# Nanobody mutations at the surface of a DUF6869 protein

Target, a DUF6869 domain-containing protein from Pseudomonadota: MDKSAQEVASAWIEKWSQPNPAIGVDKFDLDFDIPRENPTLCLEAILEILKTIPADTMNHHFQVLAAGPLEDLLVEHGETYVGRIEELVRQRPDFRLLLNGVWGSGINPNVVKQLSKYWGNKW

Starting nanobody (VHH): QVQLVESGGGLVQPRGSLRLSCAASGFTHKIIAMSWYRQAPGKEREMVSTIWIRSGSTNYSDSVKGRFTISRDNAKNTVYLHMNSLKPEDTAVYYCNATTTRESPWGQGTQVTVSS

Modelled complex:
């Protein structure tokens, strides 16, 4: 049964609202298989999450979103998605802020180079 | 091989102070938060304090607010719990926990005993 981006986003927000998140219980989620197996759904879920949470580097959901799903998407599918990511970064201050929480280790060097002008204020 | 190594526990008099350390190594994914928990004999393990590594934001249980301070040294991948104004009820094994998106392992624990 296919999960919608809204369902994935809601489940992820709930998981990371718990004091002890249930890590590894469902591997087909935004933190494990979805960034690798379904990058379109991954990106759509990230965008749905941004509609709900504050775009604030002190917000815990925002920190996890950058360090987990967005970084994983860029590691696994960066070359395919860099154009879309660049478009989002140019259009959306919240996404640009989110991108600056991504550490570039493990990301294809050409993707890092293409995004580098947006990565000036890393947090 | 992920490791969390606690140190700094021991025996201390009431109103005394201790500093616990937790050094993290072997993680392949970014650590997003580190926490201290404690467990006294016959009681459930309880959260003491959490620090979010990138932002530095912190959270404390009500029982330790104002007495305990969590801090980090990102250069050493180490988190500290500064415990002041210690009470006999703070006696417990203190556990370090680190959370990534992929795992949330525990340290071995370090004993803190506040003598009467």
């Amino acid at each position: 049964m296919d999960k919608s981006a809204q369902e994935v986003a809601s489940a992820w927000i709930e998981k990371w609202s718990q004091p002890n998140p249930a890590i590894g219980v469902d591997k087909f989620d935004l933190d494990f298989d979805i960034p690798r197996e379904n990058p379109t759904l991954c990106l759509e879920a990230i965008l749905e999450i941004l509609k709900t949470i504050p775009a604030d580097t002190m917000n815990h959901h925002f920190q996890v979103l950058a360090a987990g799903p967005l970084e994983d998407l860029l590691v696994e599918h960066g070359e395919t998605y860099v154009g879309r990511i660049e478009e989002l970064v140019r259009q959306r201050p919240d996404f640009r802020l989110l991108l600056n929480g991504v550490w570039g280790s493990g990301i294809n060097p050409n993707v890092v180079k293409q995004l580098s002008k947006y990565w000036g204020n890393k947090w | 091989q992920v490791q969390l190594v606690e140190s700094g526990g021991g025996l201390v008099q009431p109103r005394g102070s201790l500093r616990l350390s937790c050094a993290a190594s072997g993680f392949t994914h970014k650590i997003i938060a580190m926490s201290w928990y404690r467990q006294a004999p016959g009681k459930e393990r309880e959260m003491v304090s959490t620090i979010w590594i990138r932002s530095g934001s912190t959270n404390y249980s009500d029982s330790v607010k104002g007495r305990f301070t969590i801090s980090r040294d990102n250069a050493k991948n180490t988190v500290y719990l500064h415990m002041n104004s210690l009470k006999p009820e703070d006696t417990a094994v203190y556990y370090c926990n680190a959370t990534t998106t992929r795992e949330s392992p525990w340290g071995q624990g370090t004993q803190v005993t506040v003598s009467s």

Numbering runs sequentially along each chain, not by an antibody scheme. All structures and outcomes here were computed, not measured.

The target site combined helical residues, including Trp16, His60, Gln63, Val64, Ala67, Glu71 and Asp72, with loop residues such as Asp31, Phe32, Trp103 and Trp123. Each design mutated the nanobody and was compared with the parent sequence, the best one up to that point.

## The acidic patch and the CDR loops

When His29Arg was modeled, the complex with the target was stabilized. In CDR1, His29 had made no steady contact, whereas Arg29 formed a salt bridge with target Glu71. Binder Lys30 lost its own bridge to Glu71, and CDR2 shed contacts with target Met58 and His60. Arginine's reach and charge plausibly suited this acidic patch. The design became the parent sequence.

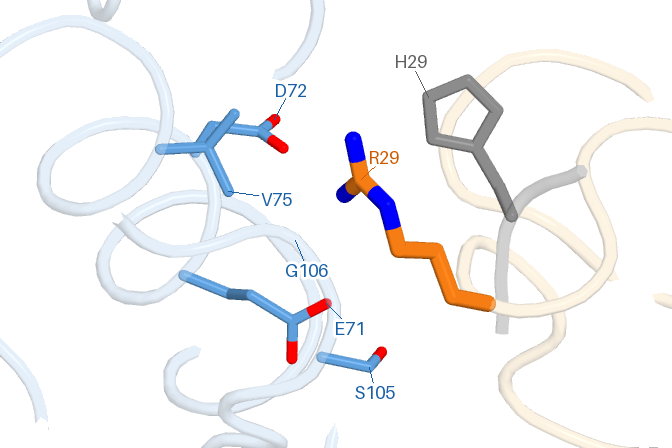
His29Arg near target Glu71 and Asp72, with the old side chain gray, the new one orange and target residues blue. Dashes in these pictures mark polar contacts in a single prediction; the text follows the consensus of the predictions, so the two can differ.

The Ser55Asn and Arg102His design was annotated as lowering predicted affinity. In CDR2, Asn55 traded serine's hydrogen bond to target Gln63 for one to the Thr57 backbone, plus contact with Met58. In CDR3, His102 kept arginine's contacts with target Asp31 and Phe32 and removed a positive charge near Arg36. That apparent relief was not enough, and neither mutation could be blamed individually.

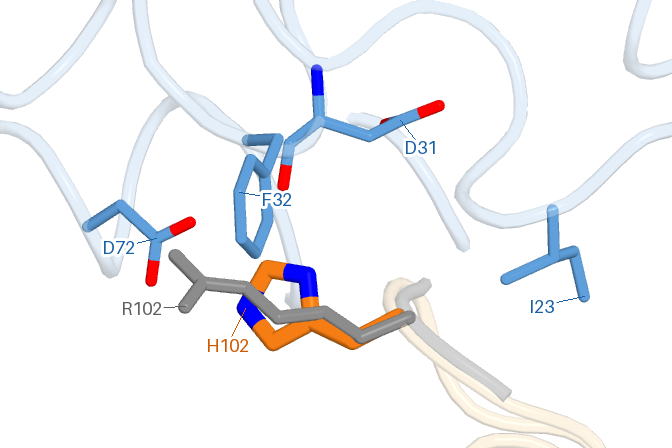
Arg102His beside target Asp31, Phe32 and Asp72.

I'd call Ile32Val with Ser55Ile a heavy loser for predicted binding. No reliable complex emerged. Ile32 in CDR1 had rested against target Val64, and Ser55 had hydrogen-bonded to Gln63. Shortening the first or removing the second's hydroxyl could have been responsible.

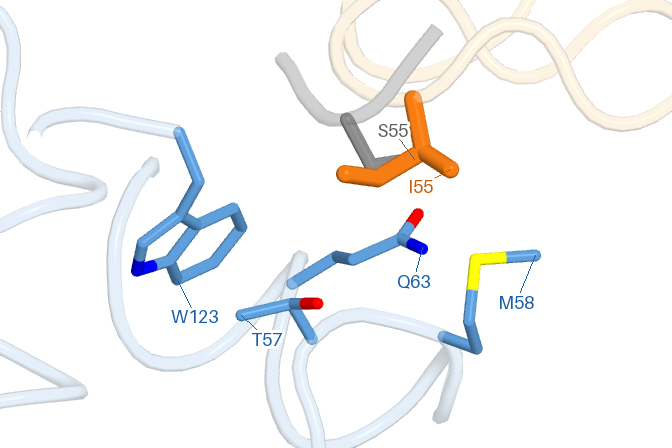
Ser55Ile near target Met58, Gln63 and Trp123.

## CDR3 beside target Trp16 and Ile23

Checked Thr100Trp in silico; it looked like a wash. Thr100 had only grazed target Trp16 and Ile23. The larger indole lay against Trp16, but binder Thr101 lost that same contact, suggesting an exchange with little net benefit. Extra CDR1 contacts with target Ala67, Glu71 and Ser105 did not tip the balance, and the parent sequence stayed.

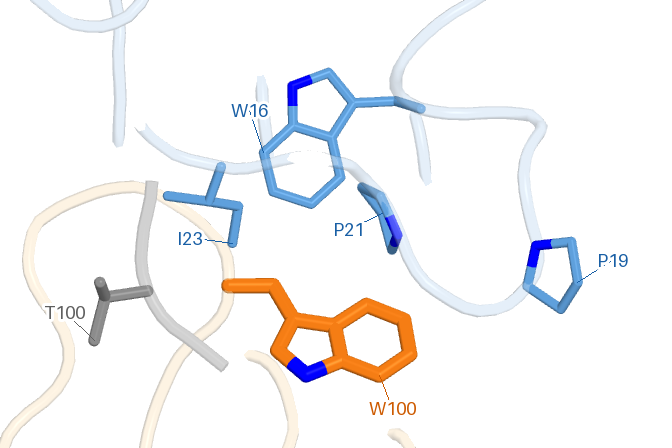
Thr100Trp beside target Trp16, Pro21 and Ile23.

Modeling Ser104Asp destabilized the complex. Aspartate pressed against target Ile23, which serine had scarcely reached. Binder Lys30 regained its bridge to Glu71 and Trp52 met target Val64, but Thr101 left Trp16. A carboxylate against a hydrophobic side chain was probably a poor match.

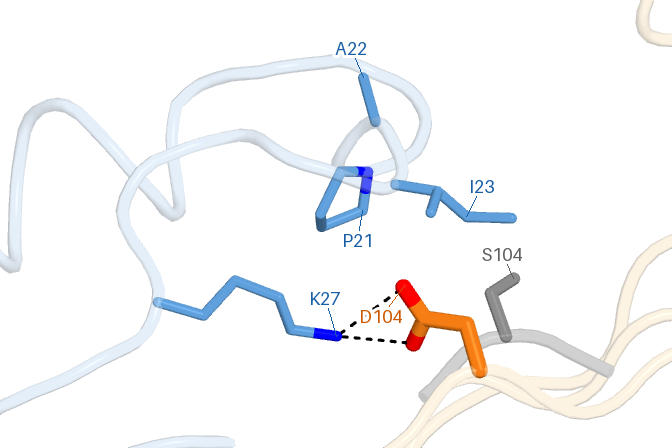
Ser104Asp near target Ile23 and Lys27.

## CDR2 and the helix bearing target His60 and Val64

Ser57Arg was annotated as sharply reducing predicted affinity. Ser57 had sat against target Met58, and the mutant could not be placed on the target with confidence. A long, charged side chain may not have fitted there.

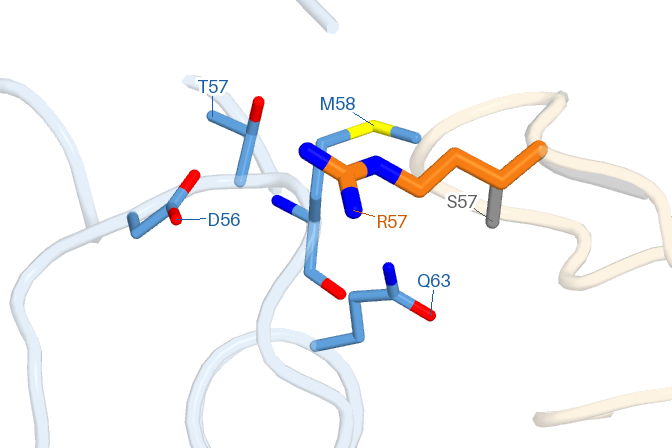
Ser57Arg, laid onto the parent's pose, near target Asp56, Met58 and Gln63.

I'd call Ile32Leu with Arg54Leu a predicted winner for binding. Leu32 kept the contact with target Val64 and also reached Trp16. Arg54 had touched target Ala67, Trp103 and Trp123, bridged to Glu71 and hydrogen-bonded to the Gly101 backbone. Leu54 kept only Trp123 and added Gln63, while binder Trp52 gained Val64. Better hydrophobic packing seemingly outweighed the lost polar bonds, though the credit could not be divided. Both mutations entered the parent sequence.

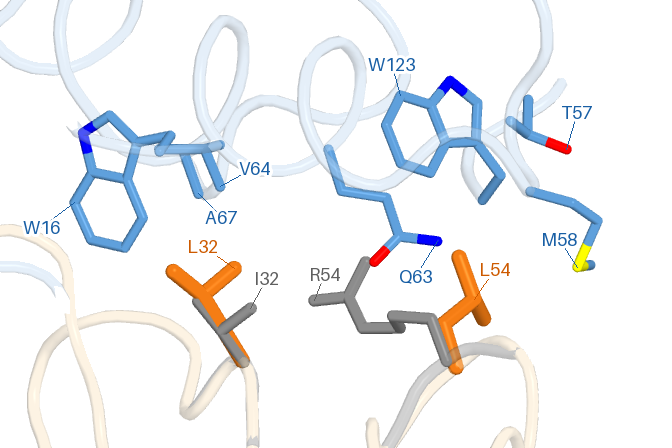
Ile32Leu and Arg54Leu among target Trp16, Gln63, Val64 and Trp123, with the old binder laid onto the new pose.

In silico, Leu54Ile looked about even with the parent sequence. Isoleucine met the same target residues, Gln63 and Trp123, and binder Ser57 picked up a hydrogen bond to His60. The position appeared to accept either branching pattern. Leucine was kept.

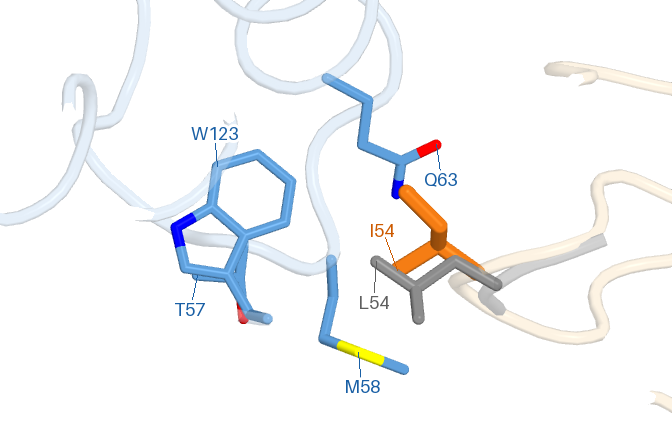
Leu54Ile beside target Gln63 and Trp123.

When Trp52His was modeled, the complex was severely destabilized. Trp52 had covered target His60 and Val64, and with histidine no credible binding arrangement was found. The smaller, more polar ring probably could not replace the indole's surface.

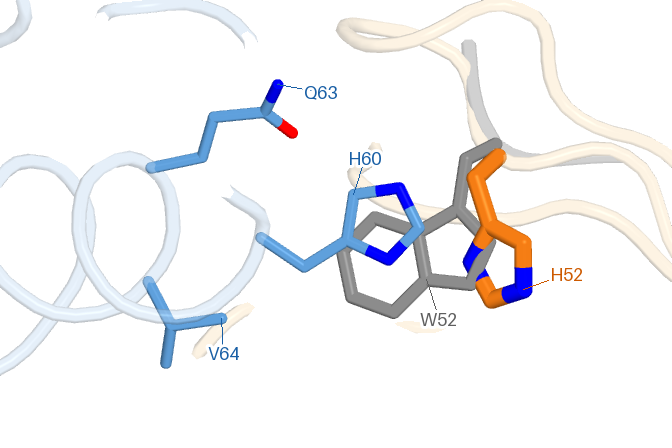
Trp52His, laid onto the parent's pose, beside target His60, Gln63 and Val64.

Trp52Gln was annotated as strongly affinity-lowering in the prediction. Glutamine hydrogen-bonded to target His60 but gave up the packing against His60 and Val64. Together with histidine, this suggested that broad aromatic contact mattered more here than a polar partner.

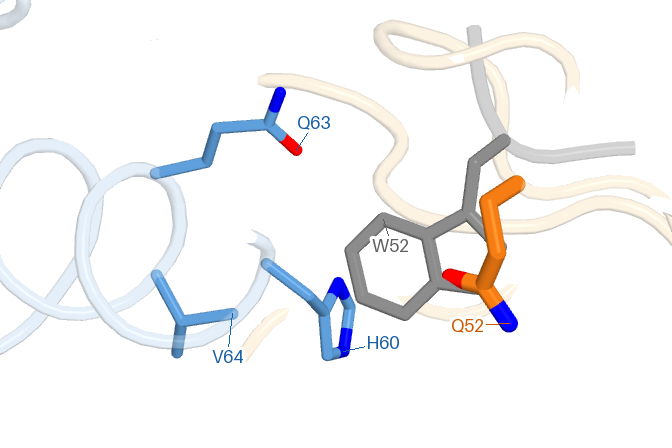
Trp52Gln beside target His60, Gln63 and Val64.

I'd count Ser55Pro as a loss for predicted binding. Ser55, which in this parent hydrogen-bonded to target His60, gave way to a proline resting on Met58. The backbone of binder Leu54 gained a hydrogen bond to Gln63, but Thr101 lost Trp16. The missing hydroxyl or a stiffer loop could explain the decline.

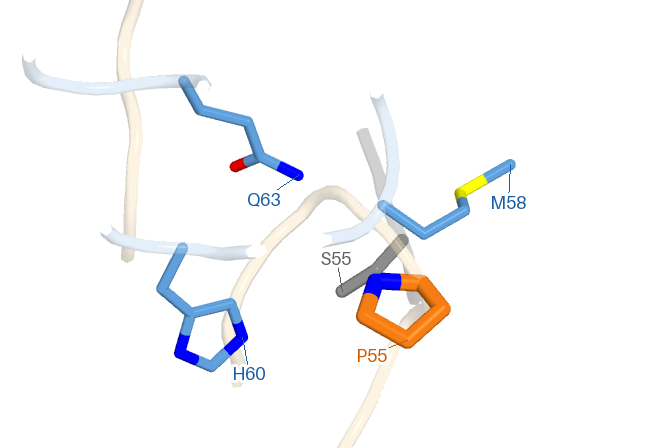
Ser55Pro near target Met58, His60 and Gln63.

## CDR1 and CDR3 around the target's tryptophans

Checked Lys30Glu with Thr99Ala computationally; it looked like a major downgrade. Lys30 had lain against target Ala67 and Trp103 and hydrogen-bonded to the Gly101 backbone. Glu30 touched only Trp103, with which it formed a hydrogen bond. In CDR3, Ala99 met target Pro21 in place of Trp16. Reversing the charge near an acidic patch and losing Trp16 were both plausible costs.

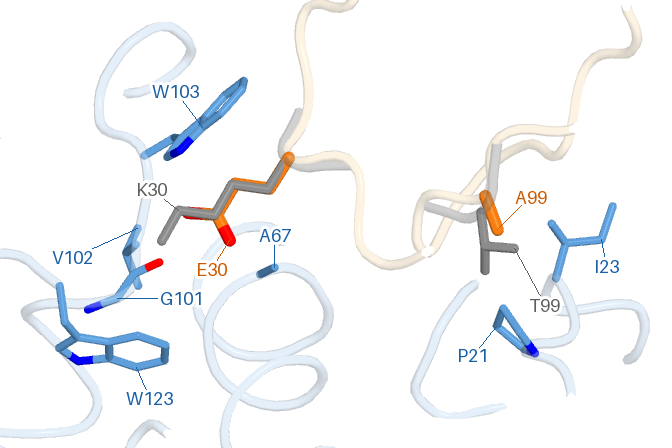
Lys30Glu and Thr99Ala with target Pro21, Ala67, Gly101 and Trp103.

With Lys30Arg, the modeled complex became more stable. Arginine retained target Ala67 and Trp103 but dropped the hydrogen bond to Gly101. Elsewhere, binder Leu32 gained target Gln63, and Ser104 settled against Ile23. The flat, cationic guanidinium may have suited the tryptophan ring and improved the overall seating. This became the parent sequence.

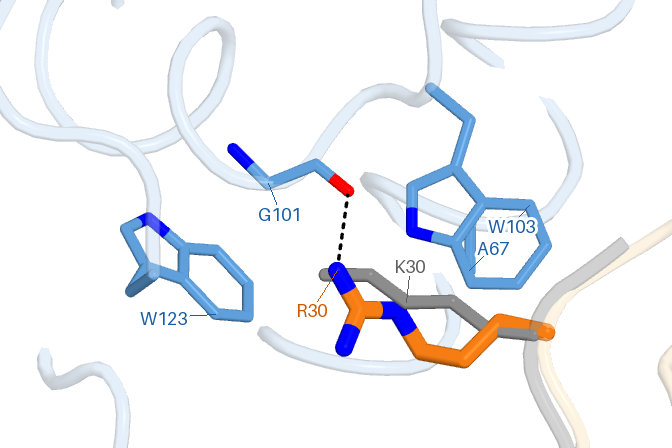
Lys30Arg beside target Ala67, Gly101 and Trp103.

The Leu32Arg and Thr100Ile design was annotated as greatly lowering predicted affinity. It yielded no dependable pose. Leu32 had been nestled among target Trp16, Gln63 and Val64, while Thr100 was peripheral. Burying a charge at position 32 seemed the likelier cause, but the pair was not separated.

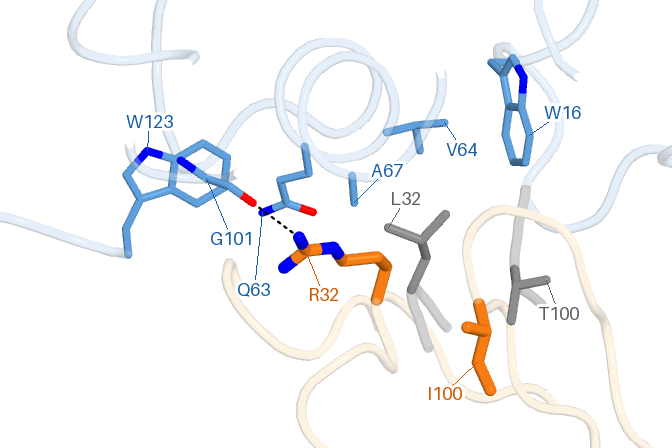
Leu32Arg and Thr100Ile with target Trp16, Gln63 and Val64.

I'd call Ser104Asp, on this newer parent, a predicted loser for binding. Both side chains touched target Ile23. Binder Arg29 gained a salt bridge to Glu71, but Leu32 lost Trp16, and Arg102 lost Asp31 and Phe32. As before, the charge may have unsettled neighboring contacts.

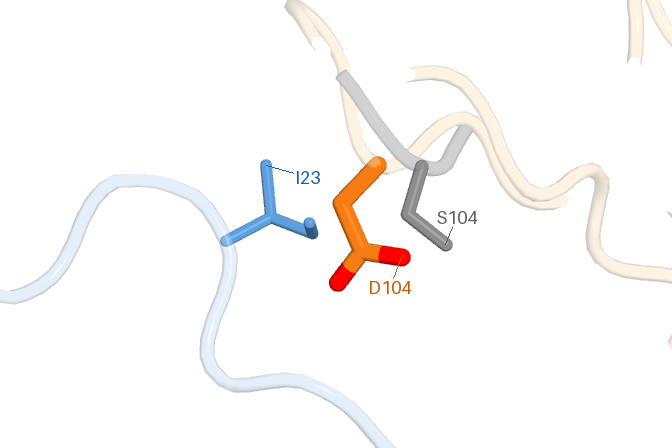
Ser104Asp beside target Ile23.

Simulated, Arg30Ile looked like a steep downgrade. Isoleucine still touched target Ala67 and Trp103, although binder Leu32 lost Gln63 and Ser104 lost Ile23. These modest changes did not fully explain the drop, which suggested that length or positive charge mattered beyond simple packing.

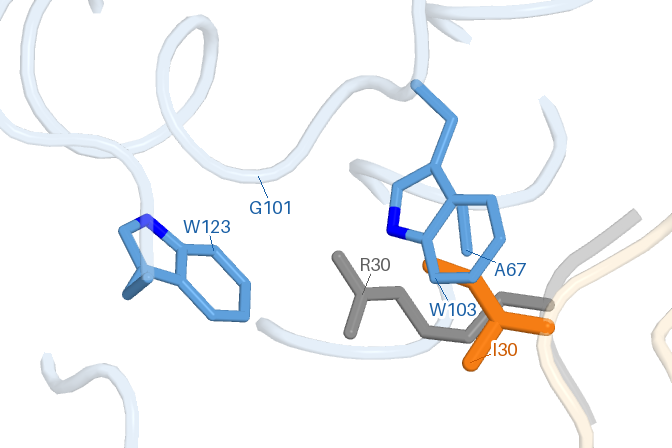
Arg30Ile beside target Ala67, Gly101 and Trp103.

## What the target wants

The best design carried His29Arg, Lys30Arg, Ile32Leu and Arg54Leu. Its predicted binding was far better than the start's, and its interface was modeled with confidence.

Final nanobody: QVQLVESGGGLVQPRGSLRLSCAASGFTRRILAMSWYRQAPGKEREMVSTIWILSGSTNYSDSVKGRFTISRDNAKNTVYLHMNSLKPEDTAVYYCNATTTRESPWGQGTQVTVSS

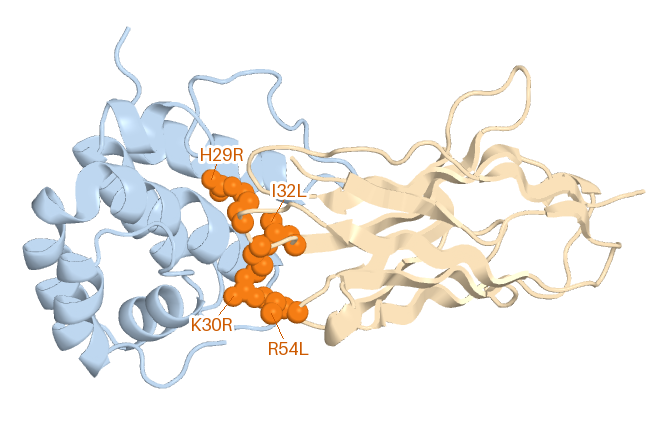
The final complex, with the target pale blue, the binder pale orange and side chains that differ from the start as orange spheres.

The predictions favored a hydrophobic center: binder Leu32 against target Trp16, Gln63 and Val64, Trp52 over His60 and Val64, and leucine or isoleucine at 54 against Gln63 and Trp123. Beside it they favored arginine at 29, which ended up bridging target Asp72, and at 30, against Ala67 and Trp103. In CDR3, binder Thr99 and Thr101 held target Trp16, while Arg102 engaged Asp31, Phe32 and Asp72 despite nearby Arg36.

They favored keeping the small serines at 55, 57 and 104, and extra bulk at 100 brought no gain. They argued against smaller polar replacements for Trp52, isoleucine at 30, proline at 55, arginine at 57 and aspartate at 104. On evidence from paired mutations only, they also discouraged a negative charge at 30 and a positive one at 32.